The target is a peptidylprolyl isomerase with this sequence: MSQVEIQRITPGDGKTFPKTGDLVSIHYVGTLENGKKFDSSRDRGKPFQTNIGVGQVIKGWDEAIPKLSLGEVARLTIPGPLAYGSRGFPGLIPPNATLIFEVELLGIN

The binder is a nanobody (VHH), which starts as: QVQLQESGGGLVQPGSSLRLSCAASGFTFEFLYSAWVRQAPGKGPEWVSSIHDLLGETWYATSVKGRFSISRDNPSKTLYLQMNSLRPEDSAVYYCARSENILNRDGFEYRGQGTQVTVSS

The two are predicted to dock like this:
């Protein structure tokens, strides 16, 4: 079973972690392993918001984001089964692609 | 109520061109990834073309590359497919499929009811 690899870049407060169901605000840049960008909240000019741990986003986010503290910047390496699996997004994300996200946890609730 | 509505299909002869449109109504968010998918009788869905709505990059199935061109107009939220040099094997119902942020909801996809394209001699 594949797991998300978390590389910490900028520490958060080390105290405030998302709980299941919390509304998180996140800036992210998503790339394929070859470095090609497929999505970025920064390009859209506003943070992405979601309830975490409840299946509203890819499994790799639900598993990794609760392990980050408020203010943390981290690089997530998410294996295909924890991302878009065999479906992918034709042309944009190949089947079973490993995805790399640099995320910044901006807010919790 | 959100809705995608395809139009522009019809009955044409081989070698003809058609331009399909997909109108979006009721959406308050921007799309990120948009696609055309077609389905012929007795066959499963076949991906035709996609576009990254924000960055404009396009992709095509090998069966249509060089003949079809996908585009979009972000202000009107309209997706297009220009189909040139049509062949009988292009006959199908063509569906517009569009996604908001692909992180959200396991890549949730909104889909229209389709427009029929028939290419016959």
């Amino acid at each position: 079973m594949s797991q998300v690899e978390i590389q910490r870049i900028t520490p958060g407060d080390g105290k405030t972690f998302p709980k299941t169901g919390d509304l998180v605000s996140i800036h992210y840049v998503g790339t394929l392993e070859n470095g090609k960008k497929f999505d970025s909240s920064r390009d859209r000019g506003k943070p992405f918001q979601t309830n975490i741990g409840v299946g509203q986003v890819i499994k790799g986010w639900d598993e990794a984001i609760p392990k980050l503290s408020l203010g943390e910047v981290a690089r997530l390496t998410i294996p295909g089964p924890l991302a878009y699996g065999s479906r992918g997004f034709p042309g944009l994300i190949p089947p079973n692609a490993t995805l790399i996200f640099e995320v910044e946890l901006l807010g919790i609730n | 109520q959100v809705q995608l509505q395809e139009s522009g299909g019809g009955l044409v002869q081989p070698g003809s061109s058609l331009r399909l449109s997909c109108a979006a109504s009721g959406f308050t968010f921007e799309f990120l990834y948009s696609a055309w998918v077609r389905q012929a009788p007795g066959k499963g869905p076949e991906w035709v073309s996609s576009i990254h709505d924000l960055l404009g990059e396009t992709w095509y199935a090998t069966s249509v590359k060089g003949r079809f061109s996908i585009s979009r107009d972000n202000p009107s939220k309209t997706l297009y497919l220009q189909m040139n040099s049509l062949r009988p094997e292009d006959s199908a119902v063509y569906y517009c499929a569009r996604s908001e942020n692909i992180l959200n909801r396991d890549g949730f996809e909104y889909r229209g009811q389709g427009t029929q394209v028939t290419v016959s001699s």

Residues are numbered sequentially along each chain, without an antibody numbering scheme. All structures and binding outcomes here come from a predictive model, and none is measured.

The site is a hydrophobic pocket lined by target Tyr28, Phe38, Phe48, Ile58, Trp61, Tyr84 and Phe101. Around it lie the target's Phe89 to Ile93 loop and charged residues such as Asp39 and Arg44. The starting binder reaches in with Ile102 and Leu103 of CDR3, while CDR1, CDR2 and framework Trp47 rest on the surrounding surface. Each mutant is compared with the parent sequence, the best design up to that point.

## Mutant 1: Asn101Met/Ile102Lys

The Asn101Met/Ile102Lys mutant is predicted to be far less able to bind. In the parent's CDR3, Asn101 hydrogen-bonds to target Tyr28, and Ile102 lies against target Phe38, Tyr84 and Phe89. The mutant cannot be placed reliably on the target. Burying a lysine charge among aromatic rings is a plausible cause, though the two replacements cannot be separated.

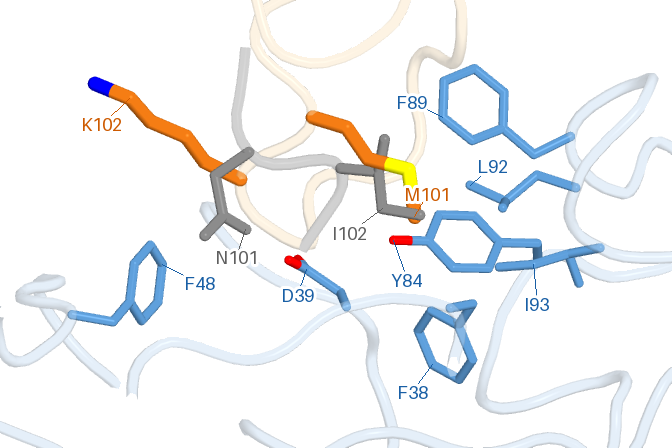
Asn101Met/Ile102Lys, with old side chains in gray, new ones in orange, and target residues including Phe38, Phe48 and Tyr84 in blue. In every panel, a dashed line is a polar contact in that particular model; the text counts only contacts that most of the models share.

## Mutant 2: Asn104Val/Asp106Tyr

If Asn104Val/Asp106Tyr is introduced, binding is expected to weaken sharply. In CDR3, Asn104 rests on target Phe48, while Asp106 only grazes target Gly55 and Gln56. No dependable complex emerges for the mutant, so there are no new contacts to interpret. Asparagine and aspartate often support tight turns, and the loop's shape may suffer without them.

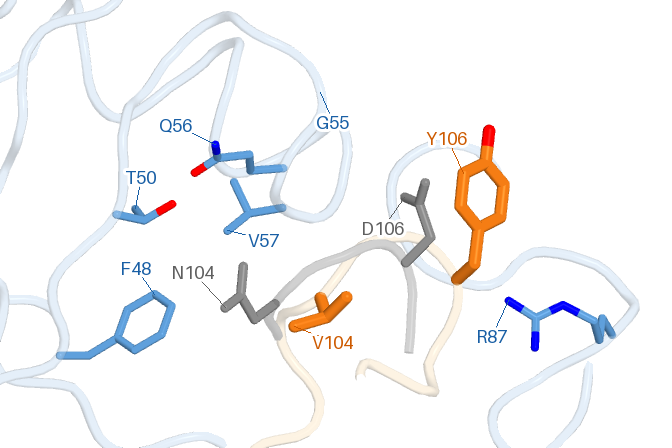
Asn104Val/Asp106Tyr near target Phe48, Gly55, Gln56 and Arg87.

## Mutant 3: Leu54Gln/Asn101Asp

The binder receives Leu54Gln/Asn101Asp, and the predicted outcome is a decline in binding. Position 54 in CDR2 trades its packing against target Asp43 for a glancing contact with Arg44. Binder Asp101 keeps target Phe48 but loses the Tyr28 hydrogen bond and the Arg44 packing. A carboxylate may also be unwelcome near target Asp39.

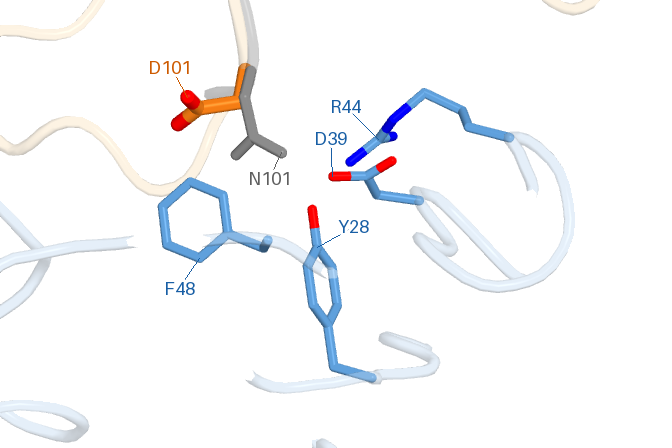
Asn101Asp with target Tyr28, Asp39, Arg44 and Phe48.

## Mutant 4: His52Asn/Ile102Leu

With His52Asn/Ile102Leu, modelled binding drops steeply. The parent's His52, in CDR2, hydrogen-bonds to the backbone of target Phe38, a residue that binder Ile102 also presses against. The mutant's placement is uncertain. Disturbing two contacts on the same target strand may be too much, but neither replacement can be singled out.

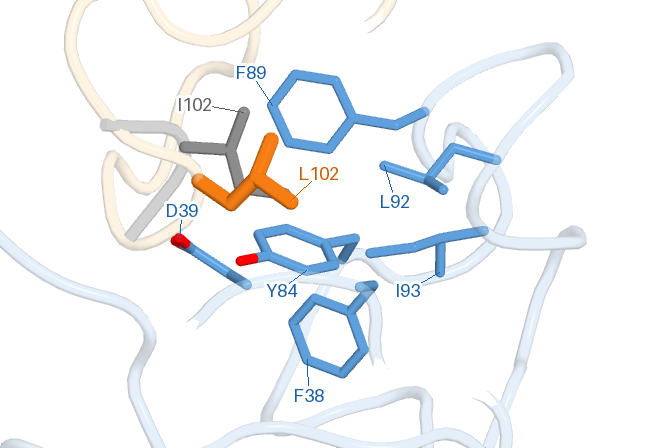
Ile102Leu among target Phe38, Tyr84, Phe89 and Ile93.

## Mutant 5: Ile102Met

Ile102Met is predicted to leave the binder far better able to bind. Methionine keeps target Phe38 and Phe89 and also reaches Asp39 and Ile93, while its backbone hydrogen-bonds to Asp39 as well as Tyr84. The longer, unbranched side chain probably fits deeper and lets CDR3 settle.

Nearby, the backbone of binder Asn104 gains a hydrogen bond to target Tyr84, and binder Arg105 gains one to the backbone of target Val57, although binder Asn101 and Leu103 give up some packing. This becomes the parent sequence.

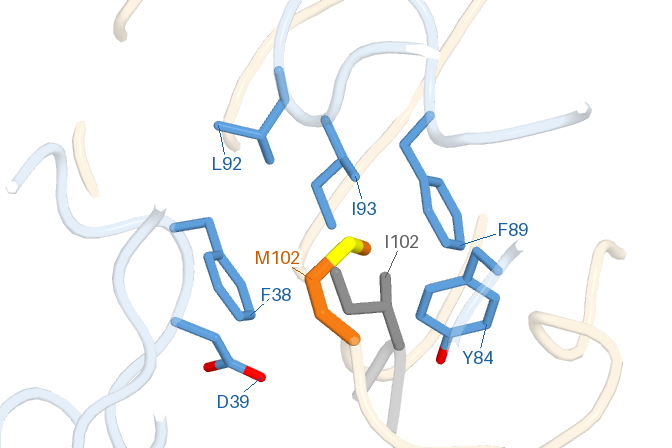
Ile102Met with target Phe38, Asp39, Tyr84, Phe89 and Ile93.

## Mutant 6: Leu103Met

If Leu103Met is introduced, predicted binding becomes much weaker. Methionine touches the same target aromatics as leucine, namely Tyr28, Phe48, Trp61 and Phe101. However, its backbone no longer bonds to target Ile58 or Tyr84, and binder Asn104 and Arg105 lose their backbone bonds to target Tyr84 and Gln56, respectively. Leucine's branched shape seems to hold CDR3 where those bonds can form.

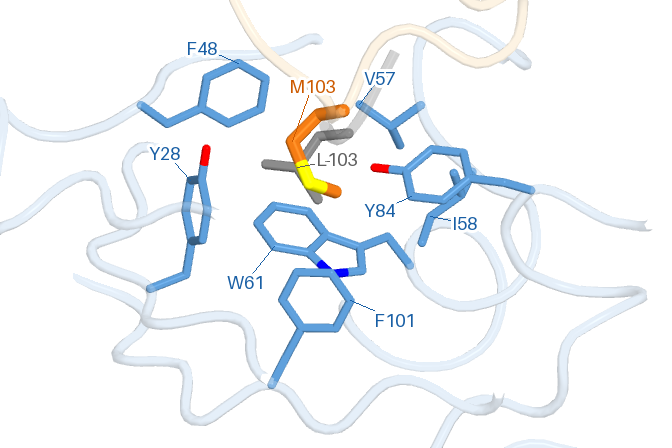
Leu103Met among target Tyr28, Phe48, Ile58, Trp61 and Phe101.

## Mutant 7: Asp53Trp/Glu100Ser

The change is Asp53Trp/Glu100Ser, and the computed result is a large decline in binding. Position 53 in CDR2 has no persistent target contact before or after, and position 100 in CDR3 only brushes target Arg44 either way. The losses are indirect: binder Tyr33 and His52 lose their hydrogen bonds, and binder Glu57 its salt bridge to target Lys36. The bulky tryptophan may displace CDR2 and neighbouring CDR1.

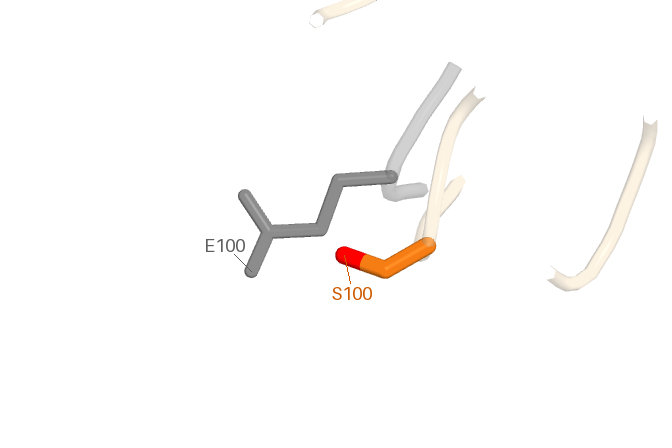
Glu100Ser, with no target residue close enough to be drawn.

## Mutant 8: Leu54Lys/Glu100Ser

With Leu54Lys/Glu100Ser, binding rises in the model. The backbone of binder Ser100 now hydrogen-bonds to target Arg44, and binder Leu103 and Arg105 gain packing against target Ile58. Binder Lys54 only skims target Asp43, and binder His52 loses its hydrogen bond. Both replacements make the binder more positive, which may suit target Asp39 and Asp43, but their shares are unknown.

Both enter the parent sequence. Since Ser100 is tolerated here, Trp53 looks the likelier problem in the previous mutant.

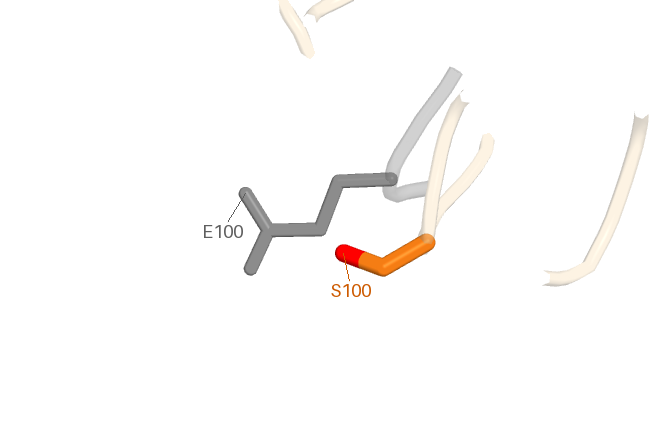
Glu100Ser in close-up, with no target residue within drawing range.

## Mutant 9: His52Asp/Lys54Leu

The His52Asp/Lys54Leu mutant is expected to bind far less well. These CDR2 positions lose their faint contacts with target Leu92 and Asp43, respectively, which hardly explains so large an effect. Charge may matter, since the pair adds a carboxylate and removes a lysine near an acidic part of the target.

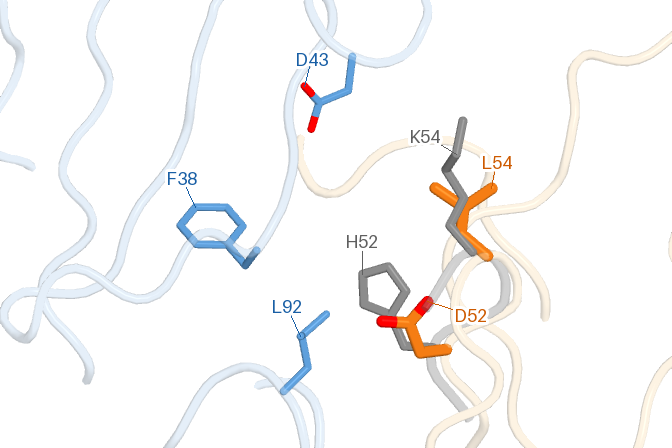
His52Asp/Lys54Leu with target Phe38, Asp43 and Leu92.

## Mutant 10: Glu57Ala/Met102Ile

If Glu57Ala/Met102Ile is introduced, binding is predicted to weaken greatly. Alanine removes the CDR2 salt bridge to target Lys36, while isoleucine loses target Ile93 and the backbone hydrogen bond to Asp39. This agrees with the earlier preference for methionine, although the cost of losing the salt bridge is not isolated.

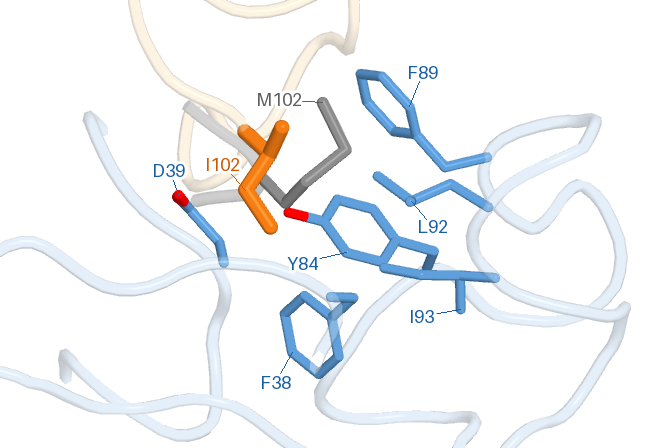
Met102Ile beside target Phe38, Asp39, Leu92 and Ile93.

## Mutant 11: Lys54Tyr/Met102Leu

The binder takes Lys54Tyr/Met102Leu, and predicted binding declines. Binder Tyr54 gains packing against target Asp43 and Arg44, plus a hydrogen bond to the Asp43 backbone. But binder Leu102 misses target Ile93 and the Asp39 hydrogen bond, and binder Leu103 and Asn104 lose their backbone bonds to target Tyr84. Gains at the rim apparently do not repay losses in the pocket.

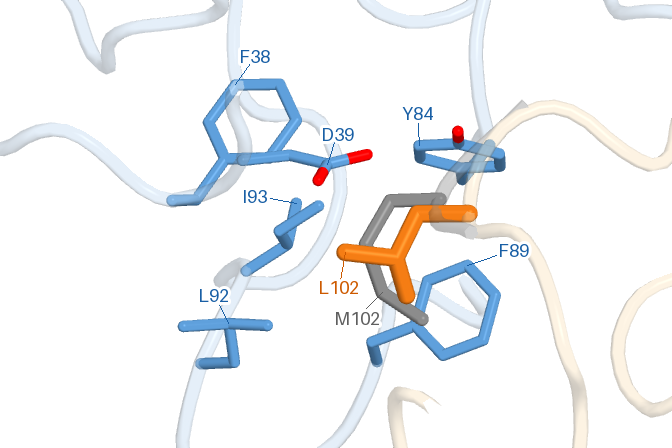
Met102Leu beside target Asp39, Tyr84, Phe89 and Ile93.

## Mutant 12: Leu32Tyr

With Leu32Tyr, modelled binding falls sharply. Leu32 in CDR1 sits against target Asp39, and with tyrosine there the binder has no reliable bound arrangement. The larger, rigid ring may not fit, though there are no trustworthy new contacts to confirm that.

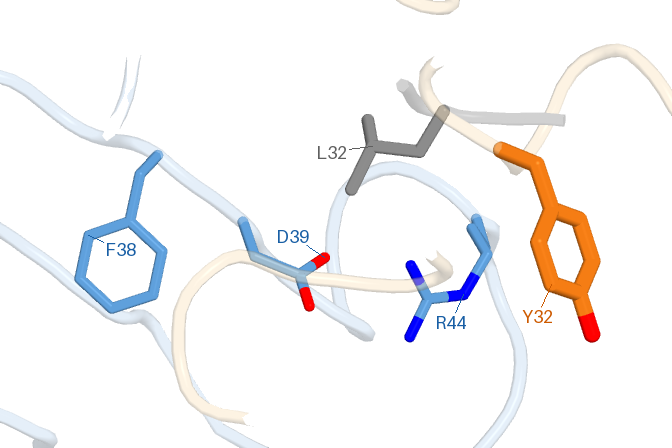
Leu32Tyr laid onto the parent's pose, with target Phe38, Asp39 and Arg44.

## Mutant 13: Phe29Gly/Ser100Gly

Phe29Gly/Ser100Gly is predicted to leave the binder better able to bind. The contacts do not explain why: position 29 in CDR1 makes no lasting target contact in either form, and Gly100 keeps serine's backbone bond to target Arg44. Glycine might relieve strain in one loop or both. The two replacements join the parent sequence.

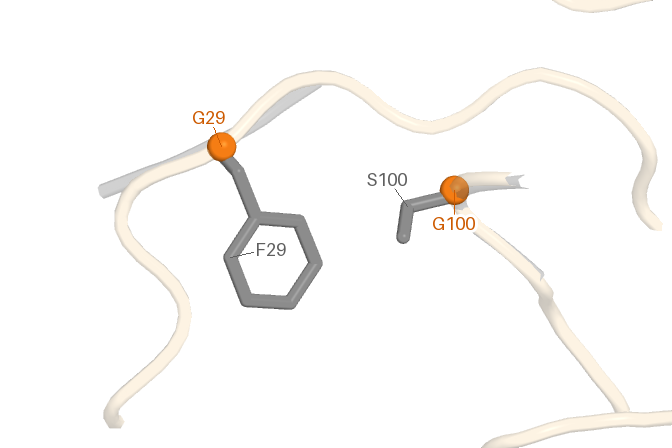
Phe29Gly/Ser100Gly, with no target residue near enough to appear.

## Mutant 14: Arg105Phe

If Arg105Phe is introduced, binding is expected to be much weaker. This CDR3 arginine lies along target Gly55 to Lys59, hydrogen-bonds to the Gln56 and Val57 backbones, and forms a salt bridge with Asp62. Phenylalanine merely brushes that stretch and makes none of these bonds. The surface appears to need arginine's reach and charged tip.

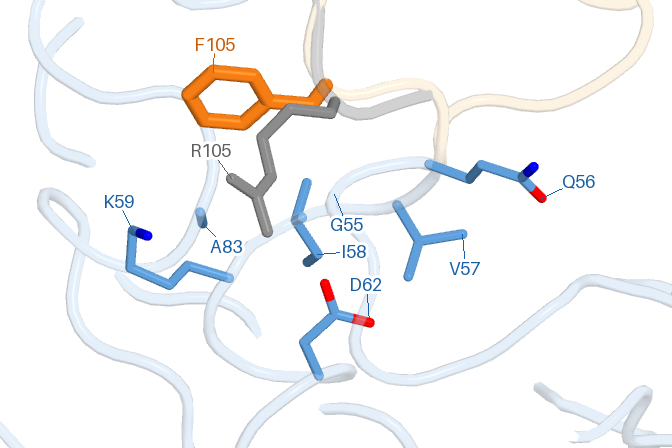
Arg105Phe alongside target Gly55 to Lys59 and Asp62.

## Mutant 15: Tyr33Val

The replacement is Tyr33Val, and the computed outcome is a large loss of binding. Valine in CDR1 still contacts target Phe89 and Leu92, but tyrosine's hydrogen bond to the Pro90 backbone is gone. New bonds from binder Ser50 and Trp59 to the same target loop do not compensate, suggesting that the ring and its hydroxyl are the better anchor.

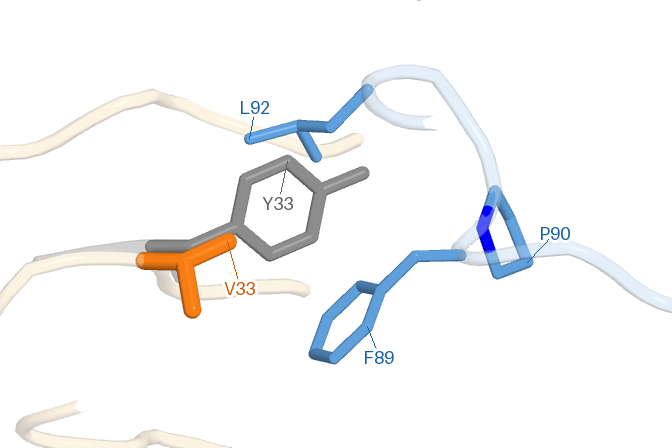
Tyr33Val against target Phe89, Pro90 and Leu92.

## Mutant 16: Met102Phe

With Met102Phe, binding drops steeply in the model. Like isoleucine and leucine, phenylalanine misses target Ile93 and lacks the backbone bond to Asp39. Binder Gly100 also loses its bond to target Arg44. Extra hydrophobic bulk seems no substitute for a slim, flexible chain.

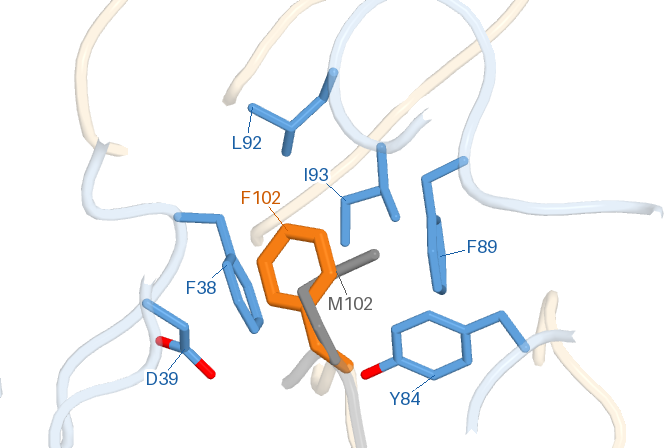
Met102Phe among target Phe38, Asp39, Phe89 and Ile93.

## Mutant 17: Tyr33Met/Gly100Tyr

The Tyr33Met/Gly100Tyr mutant is predicted to bind less well. Binder Met33 keeps target Phe89 but loses Leu92 and the Pro90 hydrogen bond, while binder Tyr100 preserves the backbone bond to target Arg44. That points toward position 33, though a cost at position 100 cannot be excluded.

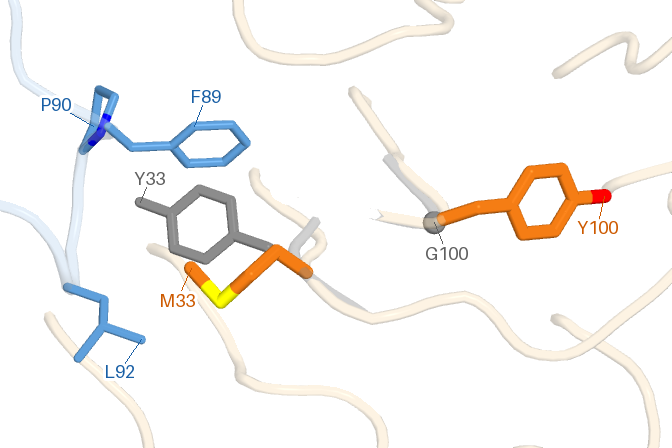
Tyr33Met/Gly100Tyr with target Phe89, Pro90 and Leu92.

## The resulting design

The best design is mutant 13, which carries Phe29Gly/Leu54Lys/Glu100Gly/Ile102Met relative to the start. It is predicted to bind far better than the starting nanobody, and its interface is modelled with confidence.

Its sequence is: QVQLQESGGGLVQPGSSLRLSCAASGFTGEFLYSAWVRQAPGKGPEWVSSIHDKLGETWYATSVKGRFSISRDNPSKTLYLQMNSLRPEDSAVYYCARSGNMLNRDGFEYRGQGTQVTVSS

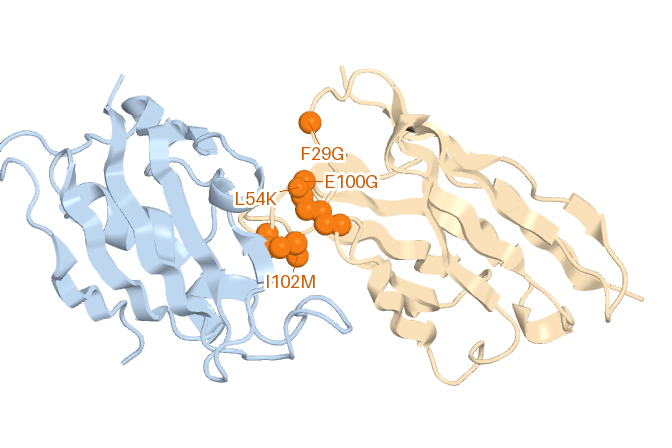
The whole final complex, with the target in pale blue, the binder in pale orange, and side chains that differ from the start as orange spheres.

## What this target wants

The predictions favor a CDR3 that fills the aromatic pocket while keeping its backbone hydrogen-bonded to target Asp39, Gln56, Ile58 and Tyr84. On the binder, that means slender methionine at 102, branched leucine at 103, and arginine at 105 reaching target Asp62. In CDR1, they favor Tyr33 against the target's Phe89 to Leu92 stretch and Leu32 against target Asp39. Binder Lys54, Gly29 and Gly100 belong to the favored design too, but each arrives in a pair, so its own contribution is uncertain.

The predictions argue against aromatic replacements at binder positions 32, 102 and 105, against methionine at 103, and against giving up Tyr33. More tentatively, they disfavor a charge at 102, aspartate at 52 or 101, and bulk at 53. Hydrophobic side chains are not interchangeable in this pocket, and the favored ones are those that preserve the backbone hydrogen bonds around them.